# Fitting a minibinder to a greasy patch with a charged edge

A protein surface that mixes hydrophobic and positively charged side chains asks two things of a binder at once. The greasy groups need covering, while the charges beside them need either water or a polar partner. This was the problem posed by a site on a membrane protein from Yersiniaceae, where a helix runs into a loop.

The target sequence, which may be one domain of the protein: MPFFYLQIRKNHLTLKNLDSQKVVSGTANFSTERLLIGEFFIAEACLYPLVSQVLPGFINQLKRRCLRTHILIHAQEMLEGGVSQVEQRIMREFTVPSFPKGYHSLYAAPQTLSDDAVKRIILMGSETLLTAADLKI

The starting design, a helical minibinder of 69 residues: MDEEALRRFLARLSPRTRANLERLARETGSDDLGEILYERYAELRRQGLSSEEAFRKVTDAFDEIARNA

The predicted pose of the binder on its target:
């Protein structure tokens, strides 16, 4: 099953399938002044149709629901003072309807990652938030 | 969604395919797997496939995915 790279910026989601190289993006009013994911259900609704675009067709929709998937969730903005454990939980939870068998890695830094860096972070299997200092890329 | 047609479709499933469906629904929390299979079946029927060919294509694809899950 492919690896996914989900980038979160203010009111903006970018989703990449690392196997097919397909990239899709969407916008919605899910950020607030203080929270990158402030409107939980709006973020959920923004992400869900992107999955259909990055994984078109009956077979891919079955695979997404039935097979293990690996997803890097990457917060790129609103990083001042760090990302709290509550914010980290929200970032994992809003992806669950889209990736019900998803294994999540969390990363917080402003820089977009290469495919190799994304795969490396996923393979580390960390249960905690990672930052640029953790990677020594 | 025609719930009676969905129930008739699900009633046709072999014991193996039904067991796969129930197992994966529990493991994933996805309660729409049966609907996904039926909708694909109905689409293939609209494209002109016979009931038996459409059913086999959908259930064979699902069972293969379930075997690898």
């Amino acid at each position: 099953m492919p690896f996914f790279y989900l980038q979160i910026r203010k009111n903006h989601l970018t989703l990449k399938n690392l196997d097919s190289q397909k990239v899709v993006s969407g916008t919605a009013n899910f950020s607030t002044e203080r929270l990158l994911i402030g409107e939980f259900f709006i973020a959920e609704a923004c992400l869900y149709p992107l999955v259909s675009q990055v994984l078109p067709g009956f077979i891919n929709q079955l695979k997404r629901r039935c097979l293990r998937t690996h997803i890097l969730i990457h917060a790129q903005e609103m990083l001042e003072g760090g990302v709290s454990q509550v914010e980290q939980r929200i970032m994992r939870e809003f992806t669950v309807p889209s990736f019900p068998k998803g294994y999540h890695s969390l990363y917080a830094a402003p820089q977009t990652l290469s495919d190799d860096a994304v795969k490396r972070i996923i393979l580390m299997g960390s249960e905690t938030l990672l930052t640029a200092a953790d990677l020594k890329i | 969604m025609d719930e009676e047609a969905l129930r008739r479709f699900l009633a046709r499933l072999s014991p193996r395919t039904r067991a796969n469906l129930e197992r994966l629904a529990r493991e994933t929390g996805s309660d729409d797997l049966g609907e996904i299979l039926y909708e694909r079946y109905a689409e293939l029927r609209r494209q002109g496939l016979s009931s038996e060919e459409a059913f086999r294509k959908v259930t064979d694809a699902f069972d293969e995915i379930a075997r690898n899950a």

All structures and outcomes here were computed, and none was measured in an experiment. A script chose the substitutions and applied them to the best binder so far, called the template.

On the target, Phe58, Ile59, Leu62, Cys66 and Leu67 supplied the hydrophobic surface, and Lys63, Arg65, Arg68 and Lys101 supplied the charge.

## Facing the target helix

The first design changed Ser30 to Leu and Ile36 to Trp, and its predicted affinity for the target fell. In the starting binder, Ser30 sat in a loop and grazed target Arg65 and Pro100, while Ile36 in helix 3 rested against target Phe58 and Arg65. With both side chains enlarged, the binder could not be placed reliably, so there were no new contacts to explain the loss.

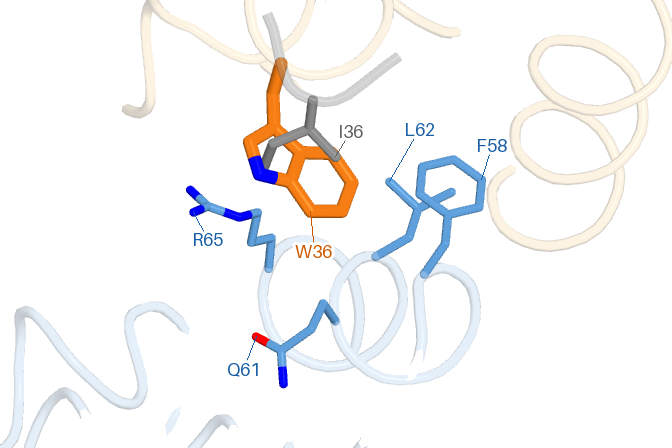
Ile36 to Trp, with the old side chain in gray, the new one in orange, and target Phe58, Gln61, Leu62 and Arg65 in blue. In every panel, a dashed line is a polar contact in that particular model; the text follows the consensus of the predictions, so the two can differ.

Val58 to Met, in the binder's helix 4, was expected to weaken binding. The valine made only glancing contact with target Phe58. A longer, flexible methionine might have reached further toward that ring, but no dependable complex emerged. The starting design remained the template.

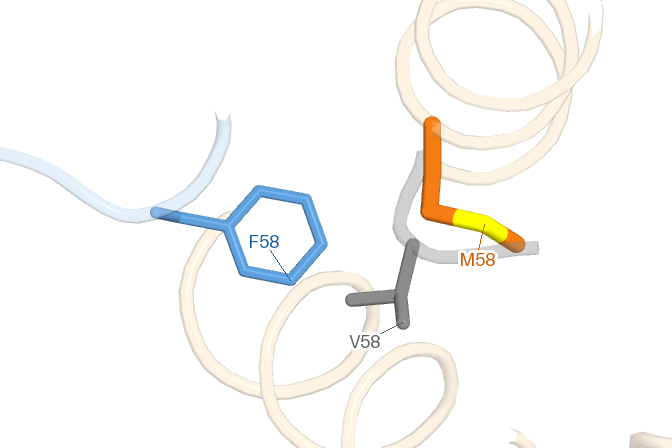
The binder's Val58 to Met substitution beside target Phe58.

The Leu33 to His design was predicted to bind far more tightly than the template. In helix 3, the leucine had lain against target Arg65 and Cys66. The histidine kept contact with Cys66, formed a hydrogen bond to its backbone and also met target Lys101. Its ring offers both a flat packing surface and polar nitrogens, which plausibly suited a helix end, where backbone groups often lack partners.

The binder also shifted. Its Leu24 moved from target Cys66 to Leu67, its Asp32 traded a salt bridge with target Arg65 for one with Lys101, and its Glu39 took up Arg65. Binder Ile36 lost touch with target Phe58. The gain may therefore have come from the whole rearrangement, and this design became the template.

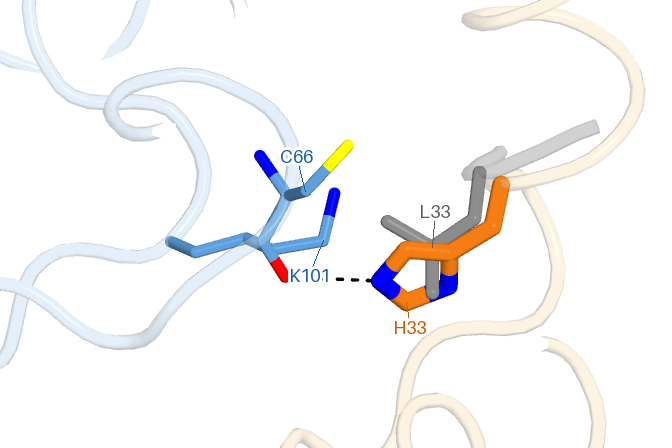
Leu33 to His with target Cys66 and Lys101, the old binder laid onto the new pose.

## The binder's loop and its flanking helices

Thr28 to Asp together with His33 to Tyr showed much poorer computed binding. Thr28, in helix 2, had leaned on target Arg68 and Lys101, so an acid there might have seemed a natural partner. Yet the design had no trustworthy bound pose. Tyrosine may have been too long to reproduce the histidine's hydrogen bond to target Cys66, though the two substitutions could not be judged separately.

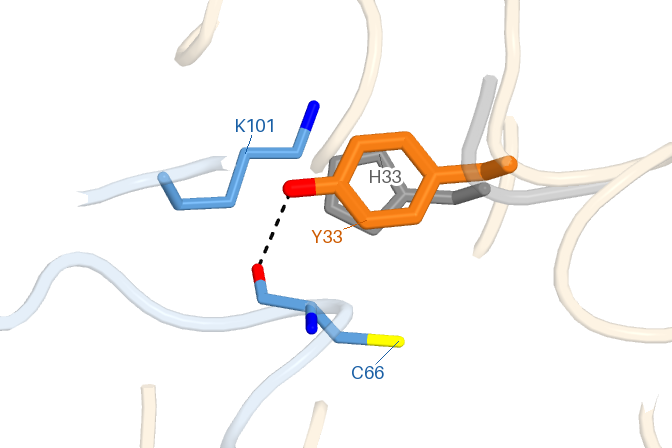
His33 to Tyr beside target Cys66 and Lys101.

For predicted binding, pairing Thr28 to Val with Ile36 to Leu was very harmful. Val28 still touched target Lys101 but lacked the threonine's contact with Arg68, while Leu36 met target Arg65 as isoleucine had. Both substitutions look conservative: one swaps a hydroxyl for a methyl, and the other moves a branch point. The lost contact may have mattered, but such modest differences did not fully explain so large a drop.

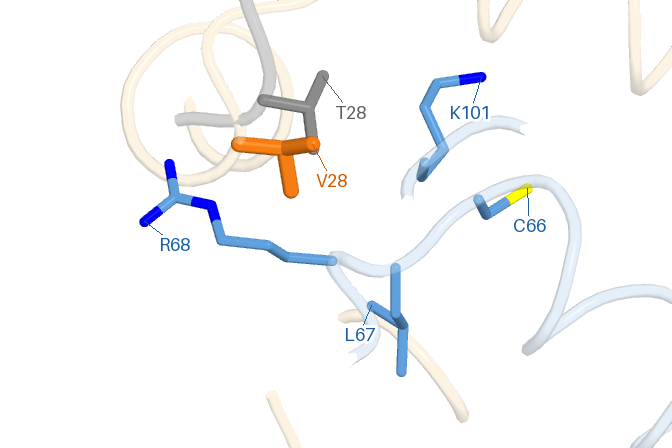
Thr28 to Val with target Cys66, Leu67, Arg68 and Lys101.

With Asp32 to His and Ile36 to Thr, modelled binding fell far short of the template's. The first substitution removed the loop's negative charge opposite target Lys101, and the second put a smaller, more polar group where isoleucine had met target Arg65. Either could have contributed, and the resulting pose was too uncertain to tell.

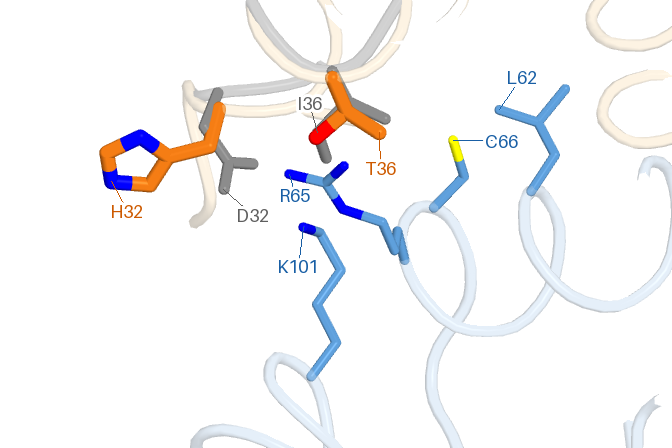
Asp32 to His and Ile36 to Thr, laid onto the template's pose, with target Leu62, Arg65, Cys66 and Lys101.

When the binder carried Ser30 to Tyr and Ala61 to Trp, its computed affinity dropped sharply. In the template, Ser30 only brushed target Lys101, and Ala61 in helix 4 sat against target Phe58. Large aromatics can add buried surface, but only if there is room for them. No reliable pose was found, which was consistent with crowding at one or both positions.

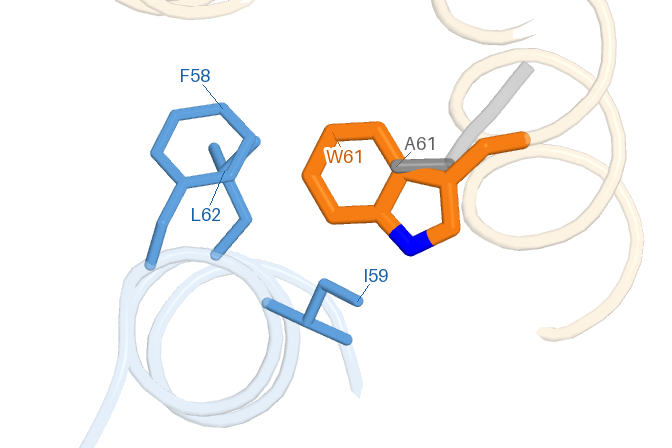
Ala61 to Trp near target Phe58, Ile59 and Leu62.

Ile36 to Trp, this time alone and on the His33 template, was expected to weaken binding. Where isoleucine had touched target Arg65, tryptophan spread across Phe58, Gln61, Leu62 and Arg65. The binder shifted, bringing its Glu27 into a salt bridge with target Lys101 and its Thr28 against target Pro100, while its Leu24 slid from target Leu67 back to Cys66.

That movement cost the binder both the Asp32 salt bridge and the His33 hydrogen bond. The broader packing apparently did not repay those losses, a reminder that a side chain can gain contacts while the interface as a whole suffers. Ile36 stayed.

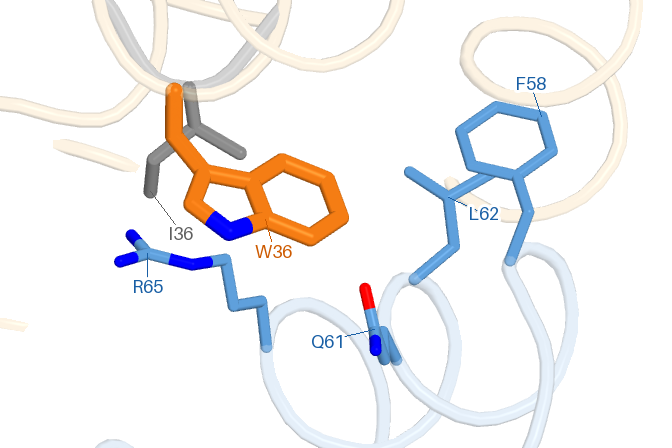
Ile36 to Trp with target Phe58, Gln61, Leu62 and Arg65, the old binder laid onto the new pose.

The Ser30 to Trp design was predicted to bind far less tightly than the template. Serine had made only marginal contact with target Lys101, yet replacing it left no credible pose. Its value may have lain in the loop itself, since a small polar residue can fit a turn that a bulky ring would disturb.

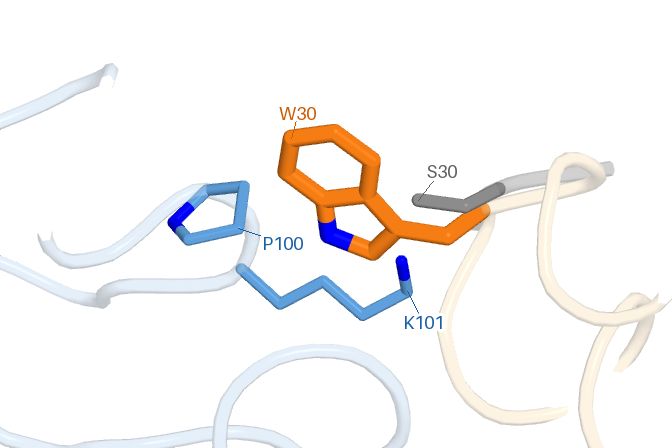
Ser30 to Trp, laid onto the template's pose, beside target Pro100 and Lys101.

Asp32 to Leu showed much poorer modelled binding. Leucine resembles aspartate in its branching but has no charge to pair with target Lys101, and the binder no longer settled into a clear position. Because this substitution came alone, it gave more direct support for the importance of the acid in this loop.

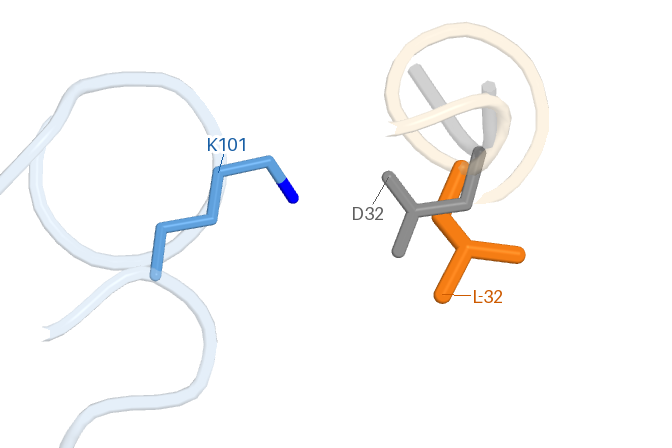
Asp32 to Leu, laid onto the template's pose, opposite target Lys101.

## Helices 3 and 4 around target Phe58 and Arg65

Combining Leu44 to Phe with Ala61 to Val did great harm to predicted binding. Both original residues had touched target Phe58, one from helix 3 and the other from helix 4. The replacements were still hydrophobic but larger, and the complex could not be modelled with confidence. The space around the target's ring may already have been filled.

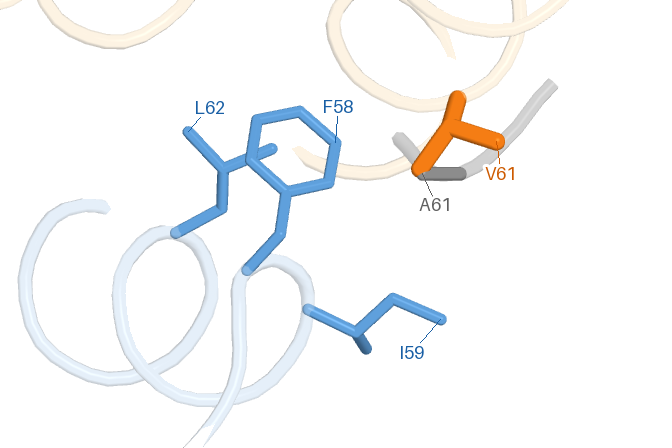
Ala61 to Val near target Phe58, Ile59 and Leu62.

The design with Ile36 to Glu and Ala61 to Trp underperformed the template by a wide computed margin. Glutamate could in principle have paired with target Arg65, which Ile36 had touched, but there was no dependable pose to show it. The design also put a bulky ring in place of the alanine next to target Phe58, so the acid could not be blamed alone.

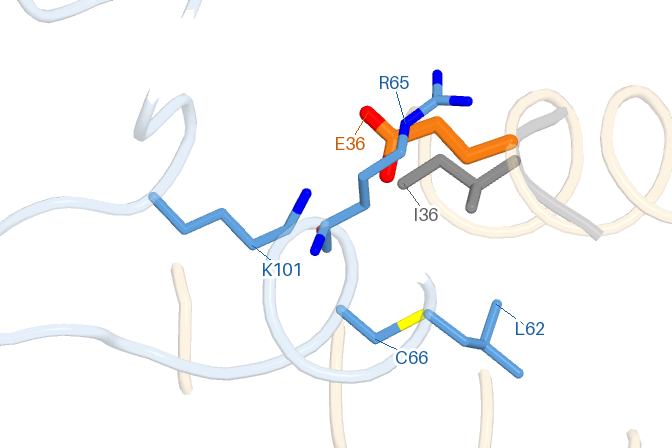
Ile36 to Glu, laid onto the template's pose, with target Leu62, Arg65, Cys66 and Lys101.

Once the binder carried Asp32 to Lys and Phe62 to Arg, its expected affinity fell steeply. Asp32 had paired with target Lys101, and Phe62 in helix 4 had covered target Cys66. Both now presented a positive charge to an already positive site. Repulsion and lost packing were reasonable suspects, although the bound arrangement remained unresolved.

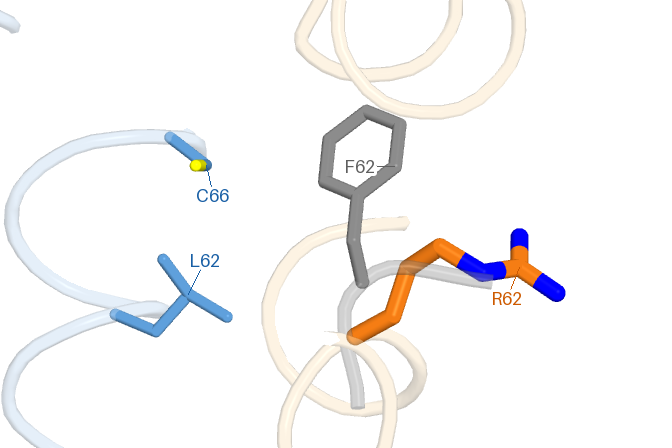
Phe62 to Arg, laid onto the template's pose, beside target Leu62 and Cys66.

Leu21 to Val together with Arg40 to Glu was expected to improve binding. Position 21, in helix 2, had no consistent contact with the target before or after. In helix 3, Glu40 kept the arginine's contact with target Phe58 and added a salt bridge to target Arg65. Glutamate has a short hydrocarbon stretch that can lie against a ring while its tip pairs with a cation.

The charge reversal was thus the likelier source of the gain, though an indirect effect of Val21 could not be excluded. Both substitutions joined His33 in the new template.

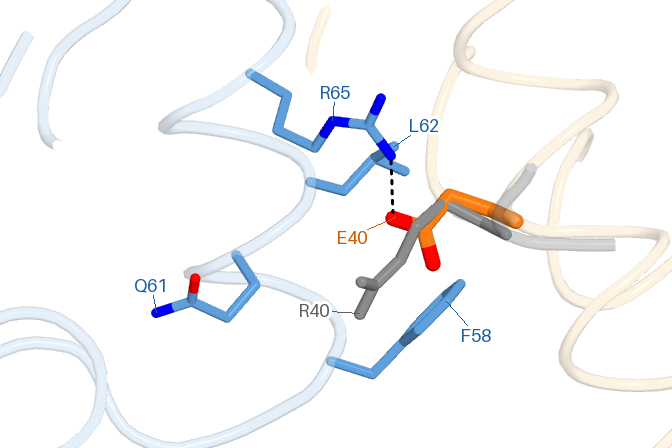
Arg40 to Glu with target Phe58, Gln61, Leu62 and Arg65.

## Helix 2 and the charged edge

The design with Leu24 to Tyr and Glu39 to Trp was predicted to bind far less tightly than this template. Tyr24 lay against target Leu67 as leucine had, and binder Ser30 gained contact with target Lys101. Trp39, however, gave up the glutamate's salt bridge to target Arg65 and found no lasting contact in return. That was the most visible loss, although the tyrosine may also have had a cost.

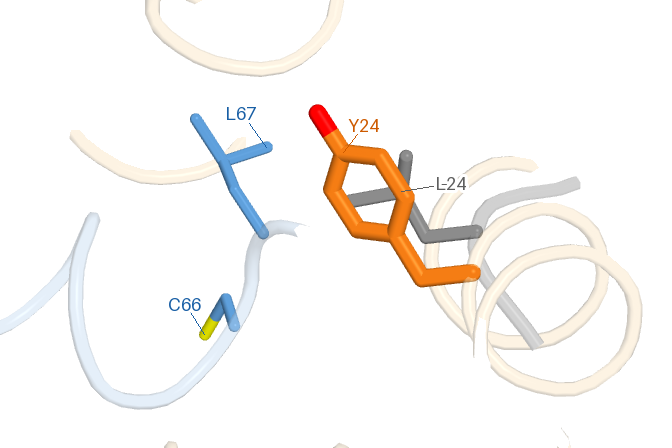
Leu24 to Tyr beside target Cys66 and Leu67.

Ile36 to Lys showed far poorer computed binding. Isoleucine had rested on target Arg65, whereas lysine touched target Phe58 with the binder in a different pose. A positive charge next to the arginine probably made the previous arrangement unfavorable.

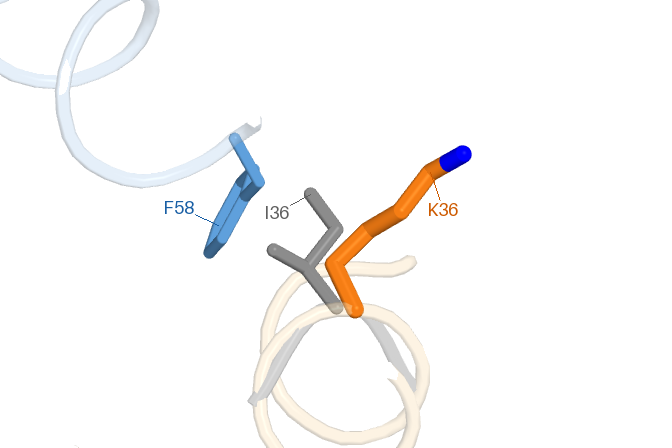
Ile36 to Lys with target Phe58, the old binder laid onto the new pose.

For modelled binding, Ser30 to Thr with Ala61 to Ser was very damaging. Threonine added a branch to the loop residue that skimmed target Lys101, and serine added a hydroxyl where alanine had met target Phe58. Small as these changes were, no convincing pose remained. Loop strain or a polar group against the ring might have been responsible, but neither was isolated.

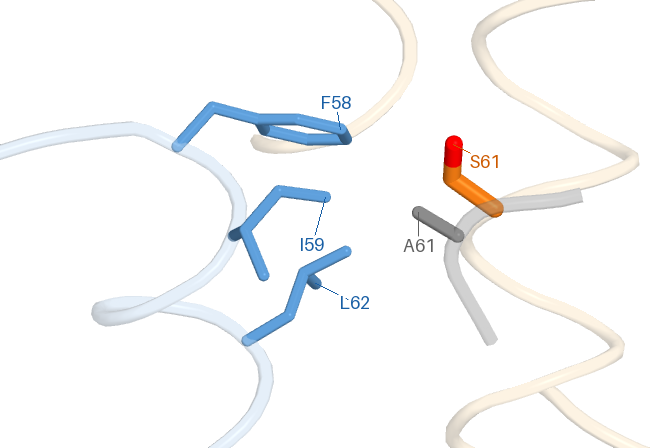
Ala61 to Ser near target Phe58, Ile59 and Leu62.

The predicted binding of the Glu27 to Tyr design lagged far behind the template's. Glu27, in helix 2, had only just reached target Arg68, and tyrosine made no persistent contact at all. Elsewhere, binder Thr28 and His33 both lost their packing against target Lys101. The glutamate may have helped hold this part of the binder near the positive edge through longer-range attraction.

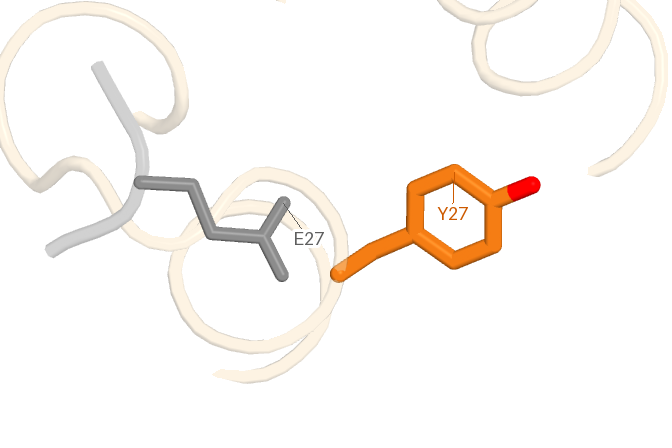
Glu27 to Tyr, the old binder laid onto the new pose, with no target residue close enough to be drawn.

## The whole interface

The best design overall carried Leu21 to Val, Leu33 to His and Arg40 to Glu. It was predicted to bind far better than the starting design, and its interface was modelled with confidence.

Its sequence: MDEEALRRFLARLSPRTRANVERLARETGSDDHGEILYEEYAELRRQGLSSEEAFRKVTDAFDEIARNA

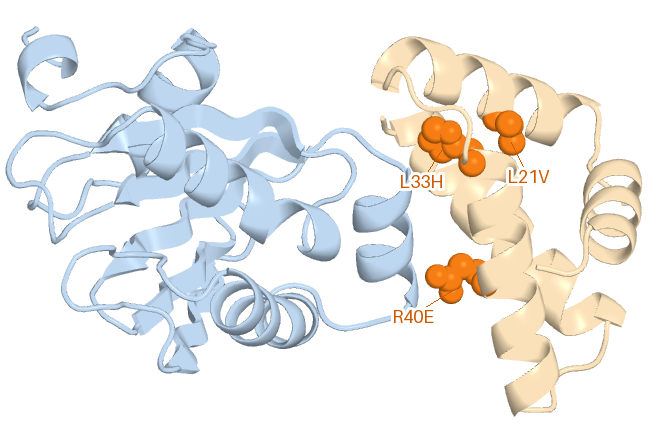
The final complex, with the target in pale blue, the binder in pale orange and the side chains that differ from the start as orange spheres.

The predictions favored a binder that answered the target's polar groups with specific partners. Histidine at position 33 hydrogen bonded to the backbone of target Cys66 while packing against Cys66 and Lys101. Acids faced the positive charges, with binder Asp32 paired to target Lys101 and binder Glu39 and Glu40 to target Arg65. Binder Thr28 fitted against target Leu67, Arg68 and Lys101, with a backbone hydrogen bond to Arg68.

For packing, the predictions favored the side chains already in place. The binder's Leu44, Lys57 and small Ala61 joined Glu40 around target Phe58. Its Leu24 met target Leu67, its Ile36 met target Arg65, its Phe62 covered target Cys66, and its Ile65 spanned target Ile59, Leu62, Lys63 and Leu67.

On the same computed evidence, the things to avoid in the binder were tryptophan at 30 or 36, a positive charge at 36, and loss of the acid at 27 or 32. Designs that enlarged Ala61 or removed Glu39 also fared badly, though always alongside another substitution. Overall, this site was predicted to reward matched charges and a well-placed hydrogen bond more than added hydrophobic bulk.